The binder covers a surface made mostly of strands and loops on a clan AA aspartic protease from unclassified Ignavibacteriota, where hydrophobic side chains lie among charged ones.

Target sequence: MQTIGRIEKVNLVDLGFLDLDSKIDSGASTSALHAQNIKKVKIDDKYYVIFRMLDKSHPSYEDNDIKLPLYKIKRVKSSNGFTQKRYSIQTRMKLGKKIYRIEFTLTDRKDMKYPILLGTKFLKKKFLIDVSNKFIISSQ

Starting minibinder, 68 residues: QEEGDDEEVSALDRADFQIEFLKLNKLSARRRKIAREIVKEIAADSKDPEVQRKFRQIAELLDEQERQ

The two are predicted to dock like this:
């Protein structure tokens, strides 16, 4: 198994967002992507999600929306015990030399320090987490 | 289609995603430039005629957006 740092840089290669900071989060199941104005729409009997990628504090932010096919609707229990509905997308993420298929729930959380959280569905059977170091894979 | 431990999706999967993505979304000049570099990288690694045809289609879609 490869060692992953507590923070890594990734590229969302199919969406064209490069050098995004990701926090490795062994406390979460499904990975999350920071987005704003998240909504579901139906076009020709198919469901899509429309969202604003990141926020104005991020250098890759652009003042336009992205539309992608809806992948799943997830019910997520918050730390407060309340259940929230979140939409997910599927895309491709480059980490180091490899490109992975990945599901992201879209979340508009003001307390998200990093644009991406990588959860256990992605991490399991592939990585050992080194909580003392950052940018182990993404510096190679 | 939960391929959580595979490192690579097929070039056809990526091409199909990009074709739909470009039909759904108009990219900024910055995003189009990034997309062109990614398309060139993938196309250089494949000799499959169907992959090459789809990546040429993607380049045409990007060119069309640039003219708008």
């Amino acid at each position: 198994m490869q060692t992953i740092g507590r923070i890594e840089k990734v590229n969302l290669v199919d969406l064209g967002f490069l050098d995004l900071d990701s926090k490795i989060d062994s406390g979460a199941s499904t990975s999350a992507l920071h987005a704003q104005n998240i909504k579901k729409v139906k076009i020709d009997d198919k469901y899509y999600v429309i969202f604003r990628m990141l926020d104005k504090s991020h250098p890759s932010y652009e003042d336009n929306d992205i539309k992608l096919p809806l992948y799943k609707i997830k019910r997520v229990k918050s730390s407060n015990g309340f259940t929230q509905k979140r939409y997910s997308i599927q895309t491709r993420m480059k980490l180091g030399k490899k490109i992975y298929r990945i599901e992201f729930t879209l979340t508009d959380r003001k307390d998200m320090k990093y644009p991406i959280l990588l959860g256990t569905k992605f991490l399991k059977k592939k990585f050992l987490i080194d909580v003392s170091n950052k940018f182990i894979i993404s510096s190679q | 289609q939960e391929e959580g431990d595979d490192e690579e999706v097929s070039a056809l999967d990526r091409a199909d995603f990009q074709i739909e993505f470009l039909k759904l979304n108009k990219l900024s000049a910055r995003r189009r430039k990034i997309a062109r570099e990614i398309v060139k990288e993938i196309a250089a690694d494949s000799k499959d005629p169907e992959v090459q045809r789809k990546f040429r289609q993607i380049a045409e879609l990007l060119d069309e957006q640039e003219r708008q």

Every structure and outcome here is a computed prediction, not a laboratory measurement. Substituted residues always belong to the binder, and the partners they touch to the target.

## Mutant 1

The substitutions are p.Asp5Val and p.Asp6Trp in the N-terminal loop, which only grazes the target, and p.Arg14Val and p.Phe17Tyr in helix 1. Arg14 salt-bridges to Asp14, and Phe17 contacts Asp14, Leu15 and Leu68. Against the template, meaning the best design so far, the prediction is equivalent. Trp6 gains Tyr100 and Phe122, but the helix loses its Asp14 contacts, so gains and losses may cancel.

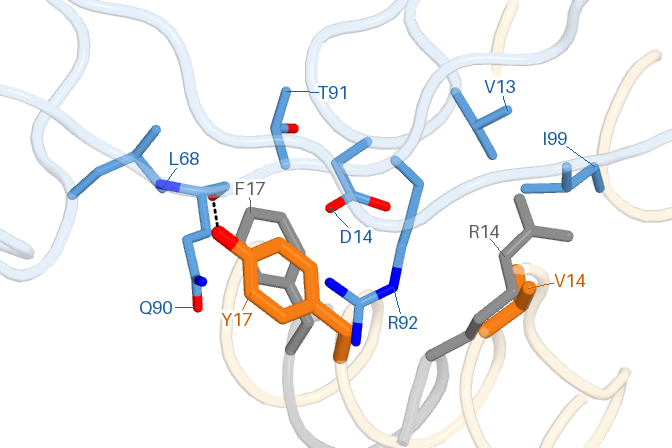
Substitutions p.Phe17Tyr and p.Arg14Val, old side chains gray and new orange, near target Asp14, Arg92 and Ile99 in blue. Here and below, any dashes link polar atoms that lie close in one sampled model; the text follows the consensus of the predictions, so the two can differ.

## Mutant 2

This mutant combines p.Glu3Asp, p.Asp6Ser, p.Leu24Arg and p.Arg31Asn. Glu3 and Asp6 lack steady partners, Leu24 rests against Tyr48 and Lys67, and Arg31 pairs with Glu62. In short, binding is likely far worse. Although the loop gains contacts, Arg24 approaches Lys46 and Asn31 cannot keep the salt bridge, suggesting an electrostatic penalty.

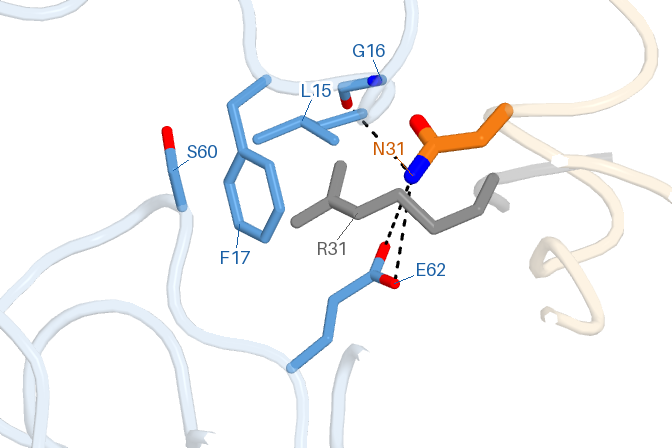
Substitution p.Arg31Asn near target Gly16 and Glu62.

## Mutant 3

Here p.Glu2Gln changes a loop residue that grazes Tyr71, and p.Ile34Thr a helix 2 residue touching Gly16 and Leu18. With both, predicted binding holds steady. Gln2 has no stable partner and Thr34 keeps only Gly16, but new loop salt bridges may compensate.

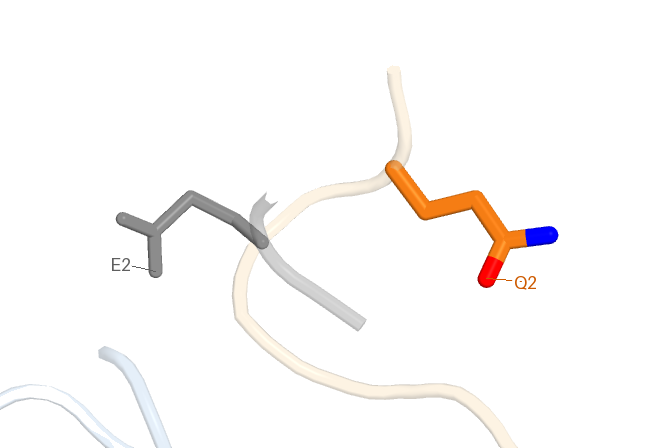
Substitution p.Glu2Gln, with the old binder overlaid on the new pose and no target residue nearby.

## Mutant 4

Substitution p.Arg14Thr replaces the arginine touching Val13 and Asp14, while p.Leu61Met alters a helix 3 residue without steady target contact. Against the template, the prediction is better, and this mutant becomes the template. Thr14 lies against Arg92, and binder Asp6 engages target Ile102 and Glu103. Removing a positive charge near Arg92 may help, although Met61, still without a partner, could contribute indirectly.

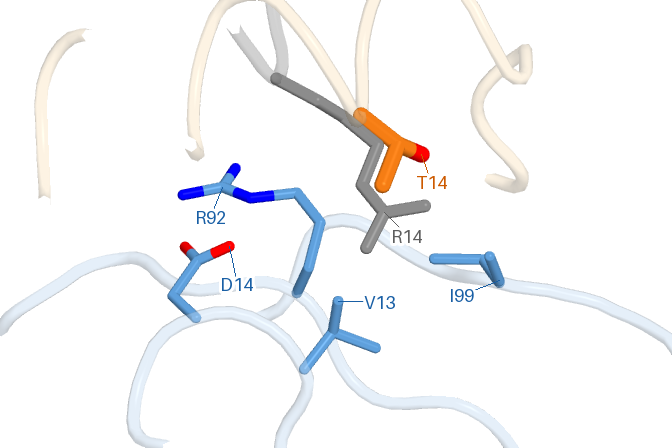
Substitution p.Arg14Thr near target Val13, Asp14 and Arg92.

## Mutant 5

The substitutions are p.Asp5Leu, p.Phe17Gln, p.Arg31Gln and p.Glu37Met. Asp5 touches Tyr71 and Arg101 but lies near the like-charged Glu103. Phe17 now contacts Arg92, Arg31 pairs with Glu62, and Glu37 grazes Leu18. In brief, binding is likely better, and all four enter the template.

Leu5 meets Lys121 and Lys124, while Gln31 hydrogen-bonds to Asn64 and the Leu15 backbone. Positions 17 and 37 keep their partners. Relieved repulsion, packing against the lysines' hydrocarbon stems and the new hydrogen bonds are all plausible contributors.

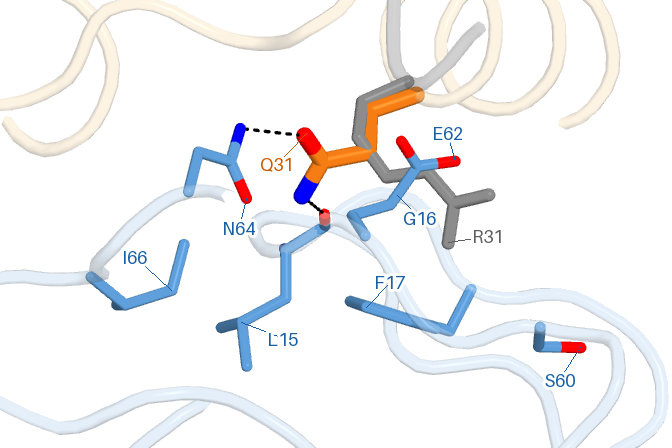
Substitution p.Arg31Gln near target Leu15, Glu62 and Asn64.

## Mutant 6

Here p.Gln18Val alters a contact with Asp14, and p.Ile38Leu a helix 2 contact with Asn11 and Val13. With this pair, modelled binding stays level. Val18 retains Asp14 and Leu38 retains Asn11. Binder Ile42 takes over target Val13, perhaps keeping that hydrophobic spot covered.

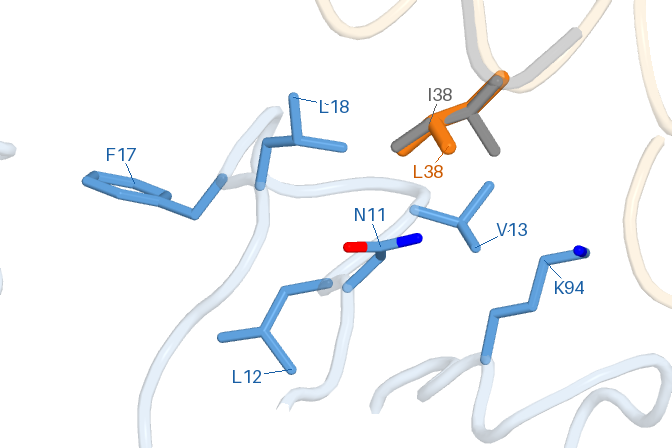
Substitution p.Ile38Leu near target Asn11 and Val13.

## Mutant 7

Substitution p.Asn25Phe replaces a loop residue hydrogen-bonded to the Lys67 backbone, and p.Ile38Trp enlarges the side chain on Asn11 and Val13. Relative to the template, the prediction is far worse. Phe25 reaches Asp65 and Ile66, and Trp38 touches Val13 and Ile99. However, a phenyl ring cannot replace the amide's hydrogen bond, and binder Leu24 loses both partners, suggesting that added bulk unseats the end of helix 1.

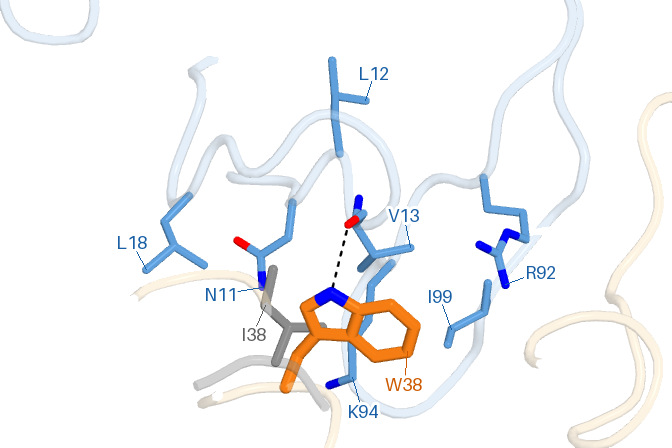
Substitution p.Ile38Trp near target Val13 and Ile99.

## Mutant 8

This mutant carries p.Asp6Gly and p.Gln17Ser. Asp6 sits among Ile102, Glu103, Lys121, Phe122 and Lys126, while Gln17 touches Arg92. The short answer is likely no change. Gly6 hydrogen-bonds through its backbone to Arg101 and Lys126, and Ser17 adds a bond to Asp14. These may offset the missing aspartate side chain.

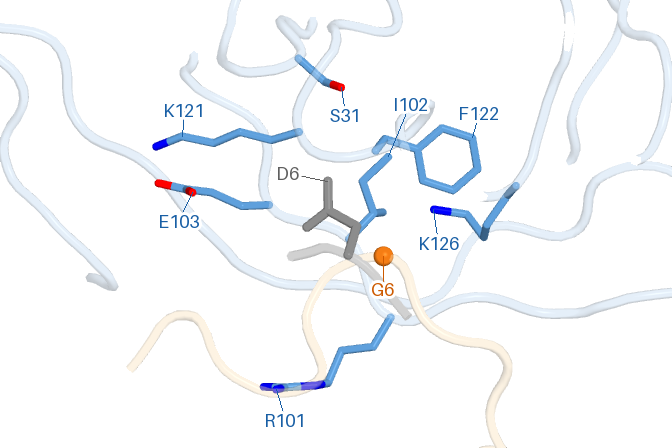
Substitution p.Asp6Gly near target Arg101 and Lys126.

## Mutant 9

The substitutions are p.Glu7Gln, p.Glu8Gln, p.Ser28Thr and p.Ile34Lys. Glu7 pairs backbones with Arg101, Glu8 touches Lys98 and Tyr100, Ser28 bonds to Glu62, and Ile34 covers Gly16, Phe17 and Leu18. With these changes, predicted binding weakens sharply. The binder cannot be placed reliably, so contacts offer no explanation, though lysine on a hydrophobic patch is one suspect.

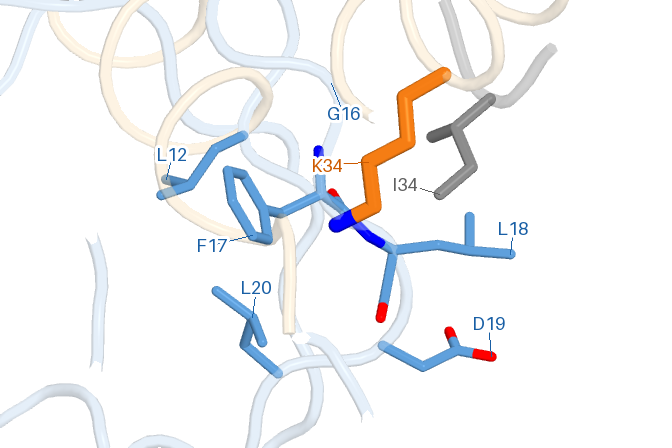
Substitution p.Ile34Lys, overlaid on the template's pose, near target Gly16, Phe17 and Leu18.

## Mutant 10

Here p.Leu5Asp replaces the leucine on Lys121 and Lys124, and p.Glu7Gly trims the residue paired with Arg101. Compared with the template, the prediction is equivalent. Both new residues bond to Arg101 through their backbones, which may explain the tolerance. Leu5 alone therefore seems unlikely to account for mutant 5's gain.

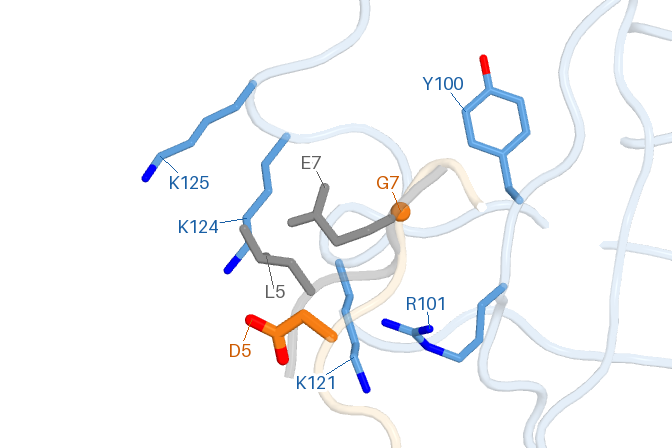
Substitutions p.Leu5Asp and p.Glu7Gly near target Arg101, Lys121 and Lys124.

## Mutant 11

Substitution p.Glu7Gln, opposite Arg101, accompanies p.Ile38Gly, opposite Asn11 and Val13. In short, binding is likely much worse. Gln7 preserves the backbone bond, whereas Gly38 has no steady contact. Glycine removes packing and tends to destabilize helices, making it the likelier cause.

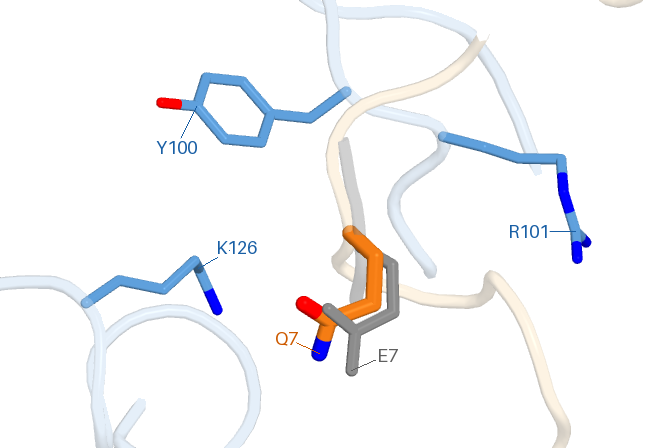
Substitution p.Glu7Gln near target Tyr100 and Arg101.

## Mutant 12

This mutant combines p.Asp6Leu, p.Glu7Leu, p.Phe21Leu and p.Asn25Gln. Asp6 and Glu7 lie along the target's Arg101 strand, Phe21 covers Asp14, Leu15, Ile66 and Leu68, and Asn25 bonds to Lys67. With all four, computed binding falls steeply. No dependable pose emerges, so the cause remains unresolved.

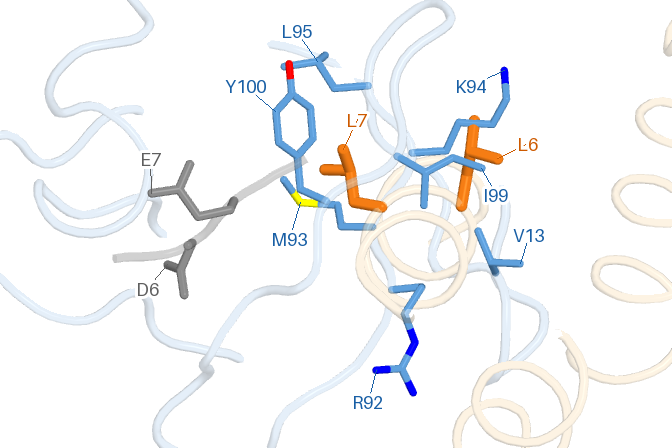
Substitutions p.Asp6Leu and p.Glu7Leu, overlaid on the template's pose, near target Arg92, Ile99 and Tyr100.

## Mutant 13

The substitutions are p.Leu5Trp, p.Asp6Gln, p.Glu8Gln and p.Gln31Asn. Leu5 and Asp6 share Lys121, Glu8 touches Lys98 and Tyr100, and Gln31 bonds to Leu15 and Asn64. Against the template, the prediction is far worse. The binder shifts, Trp5 finds no stable partner, and Gln6 touches only Arg101. Asn31 loses both hydrogen bonds, perhaps because it is too short.

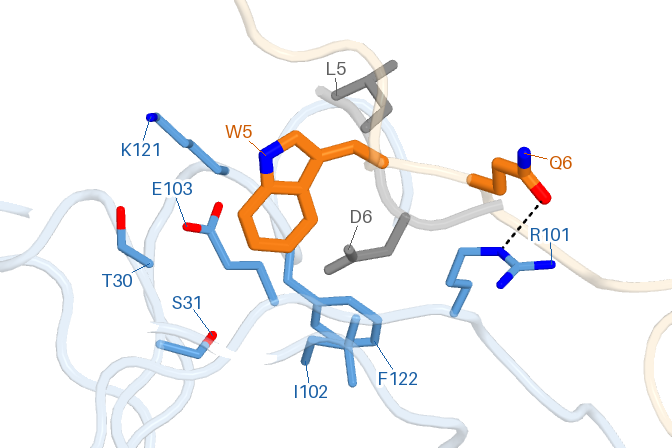
Substitutions p.Asp6Gln and p.Leu5Trp near target Arg101 and Lys121, with the old binder overlaid on the new pose.

## Mutant 14

Here p.Gln1Tyr joins p.Glu8Leu, p.Leu24Lys and p.Ser28Lys. Gln1 lacks a steady partner, Glu8 touches Lys98 and Tyr100, Leu24 meets Tyr48 and Lys67, and Ser28 bonds to Glu62. Put briefly, binding is likely far weaker. Leu8 keeps its partners, but Lys24 loses Lys67 and Lys28 loses the hydrogen bond. As in mutant 2, positive charge at position 24 may suit the nearby target lysines poorly.

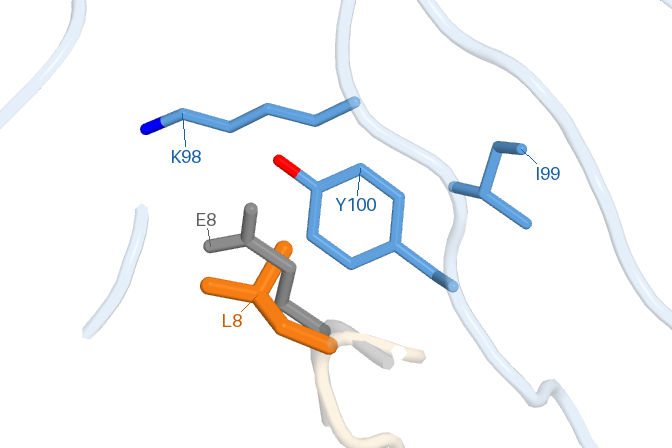
Substitution p.Glu8Leu near target Lys98 and Tyr100.

## Mutant 15

The substitutions are p.Thr14Tyr, p.Phe21Leu, p.Ser28Tyr and p.Arg30Tyr. Thr14 touches Arg92 and Ile99, Phe21 covers the patch around Leu15, and Ser28 and Arg30 hold Glu62. With these, expected binding drops greatly. The pose moves, and although Tyr14 adds Val13, Leu21 and Tyr28 disengage and Tyr30 merely brushes Leu15. Lost hydrophobic packing and lost bonds to Glu62 probably both matter.

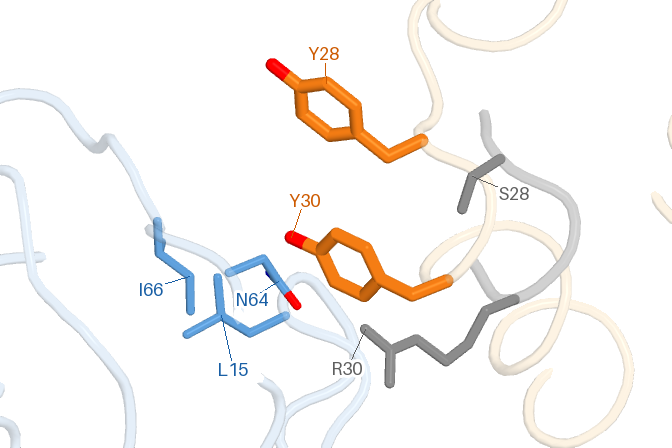
Substitutions p.Arg30Tyr and p.Ser28Tyr near target Leu15, Asn64 and Ile66, with the old binder overlaid on the new pose.

## Mutant 16

This mutant carries p.Leu5Phe, p.Asp6Gln, p.Glu7Thr and p.Arg30Lys. Leu5 and Asp6 touch Lys121, and Glu7 pairs with Arg101. Arg30 salt-bridges to Glu62 and bonds to the backbones of Pro59, Ser60 and Tyr61. Relative to the template, the prediction is worse. Gln6 and Thr7 keep most contacts, but Phe5 only grazes Arg101. Lys30 bonds only to Pro59 and loses the salt bridge, suggesting that arginine's branched guanidinium group fits this target loop better.

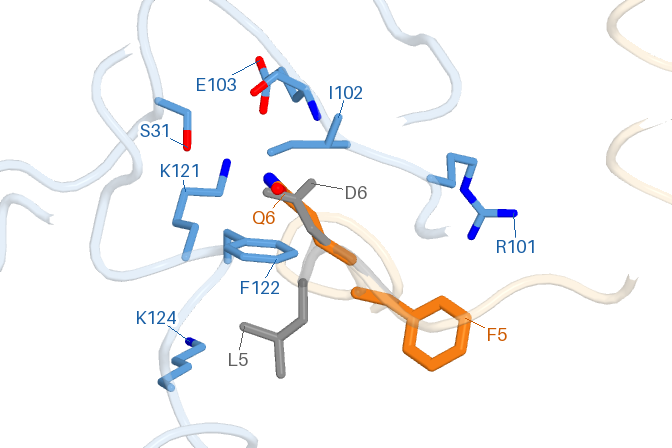
Substitutions p.Asp6Gln and p.Leu5Phe near target Arg101, Lys121 and Phe122.

## What the target asks of a binder

The best predicted design is mutant 5, which carries p.Asp5Leu, p.Arg14Thr, p.Phe17Gln, p.Arg31Gln, p.Glu37Met and p.Leu61Met.

Its sequence: QEEGLDEEVSALDTADQQIEFLKLNKLSARQRKIARMIVKEIAADSKDPEVQRKFRQIAEMLDEQERQ

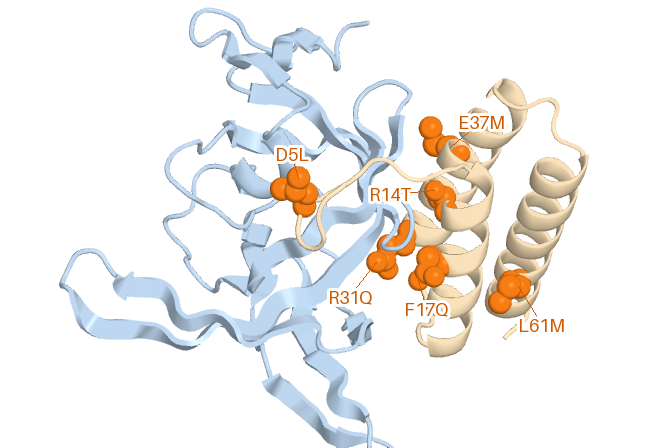
The whole complex, target pale blue and binder pale orange, with side chains that differ from the start as orange spheres.

Because substitutions come in groups, preferences at single positions are inferences. The predictions favor a hydrophobic helical face, with aromatic Phe21 over target Leu15, Ile66 and Leu68, Leu24 against target Tyr48, and medium-sized, uncharged side chains at binder positions 34 and 38.

Around that face they favor polar groups with suitable reach: Asn25 for the target's Lys67 backbone, Ser28 and Arg30 for its Glu62 loop, and Gln31 for its Leu15 backbone and Asn64. Neutral polar residues at binder positions 14 and 17 appear to suit target Arg92. The N-terminal loop attaches substantially through its backbone and tolerates glycine at position 6 or 7.

The predictions disfavor designs with positive charge at binder position 24 or 34, leucine at 21, asparagine at 31, glycine or tryptophan at 38, larger residues at 25 or 28, or lysine or tyrosine in place of Arg30.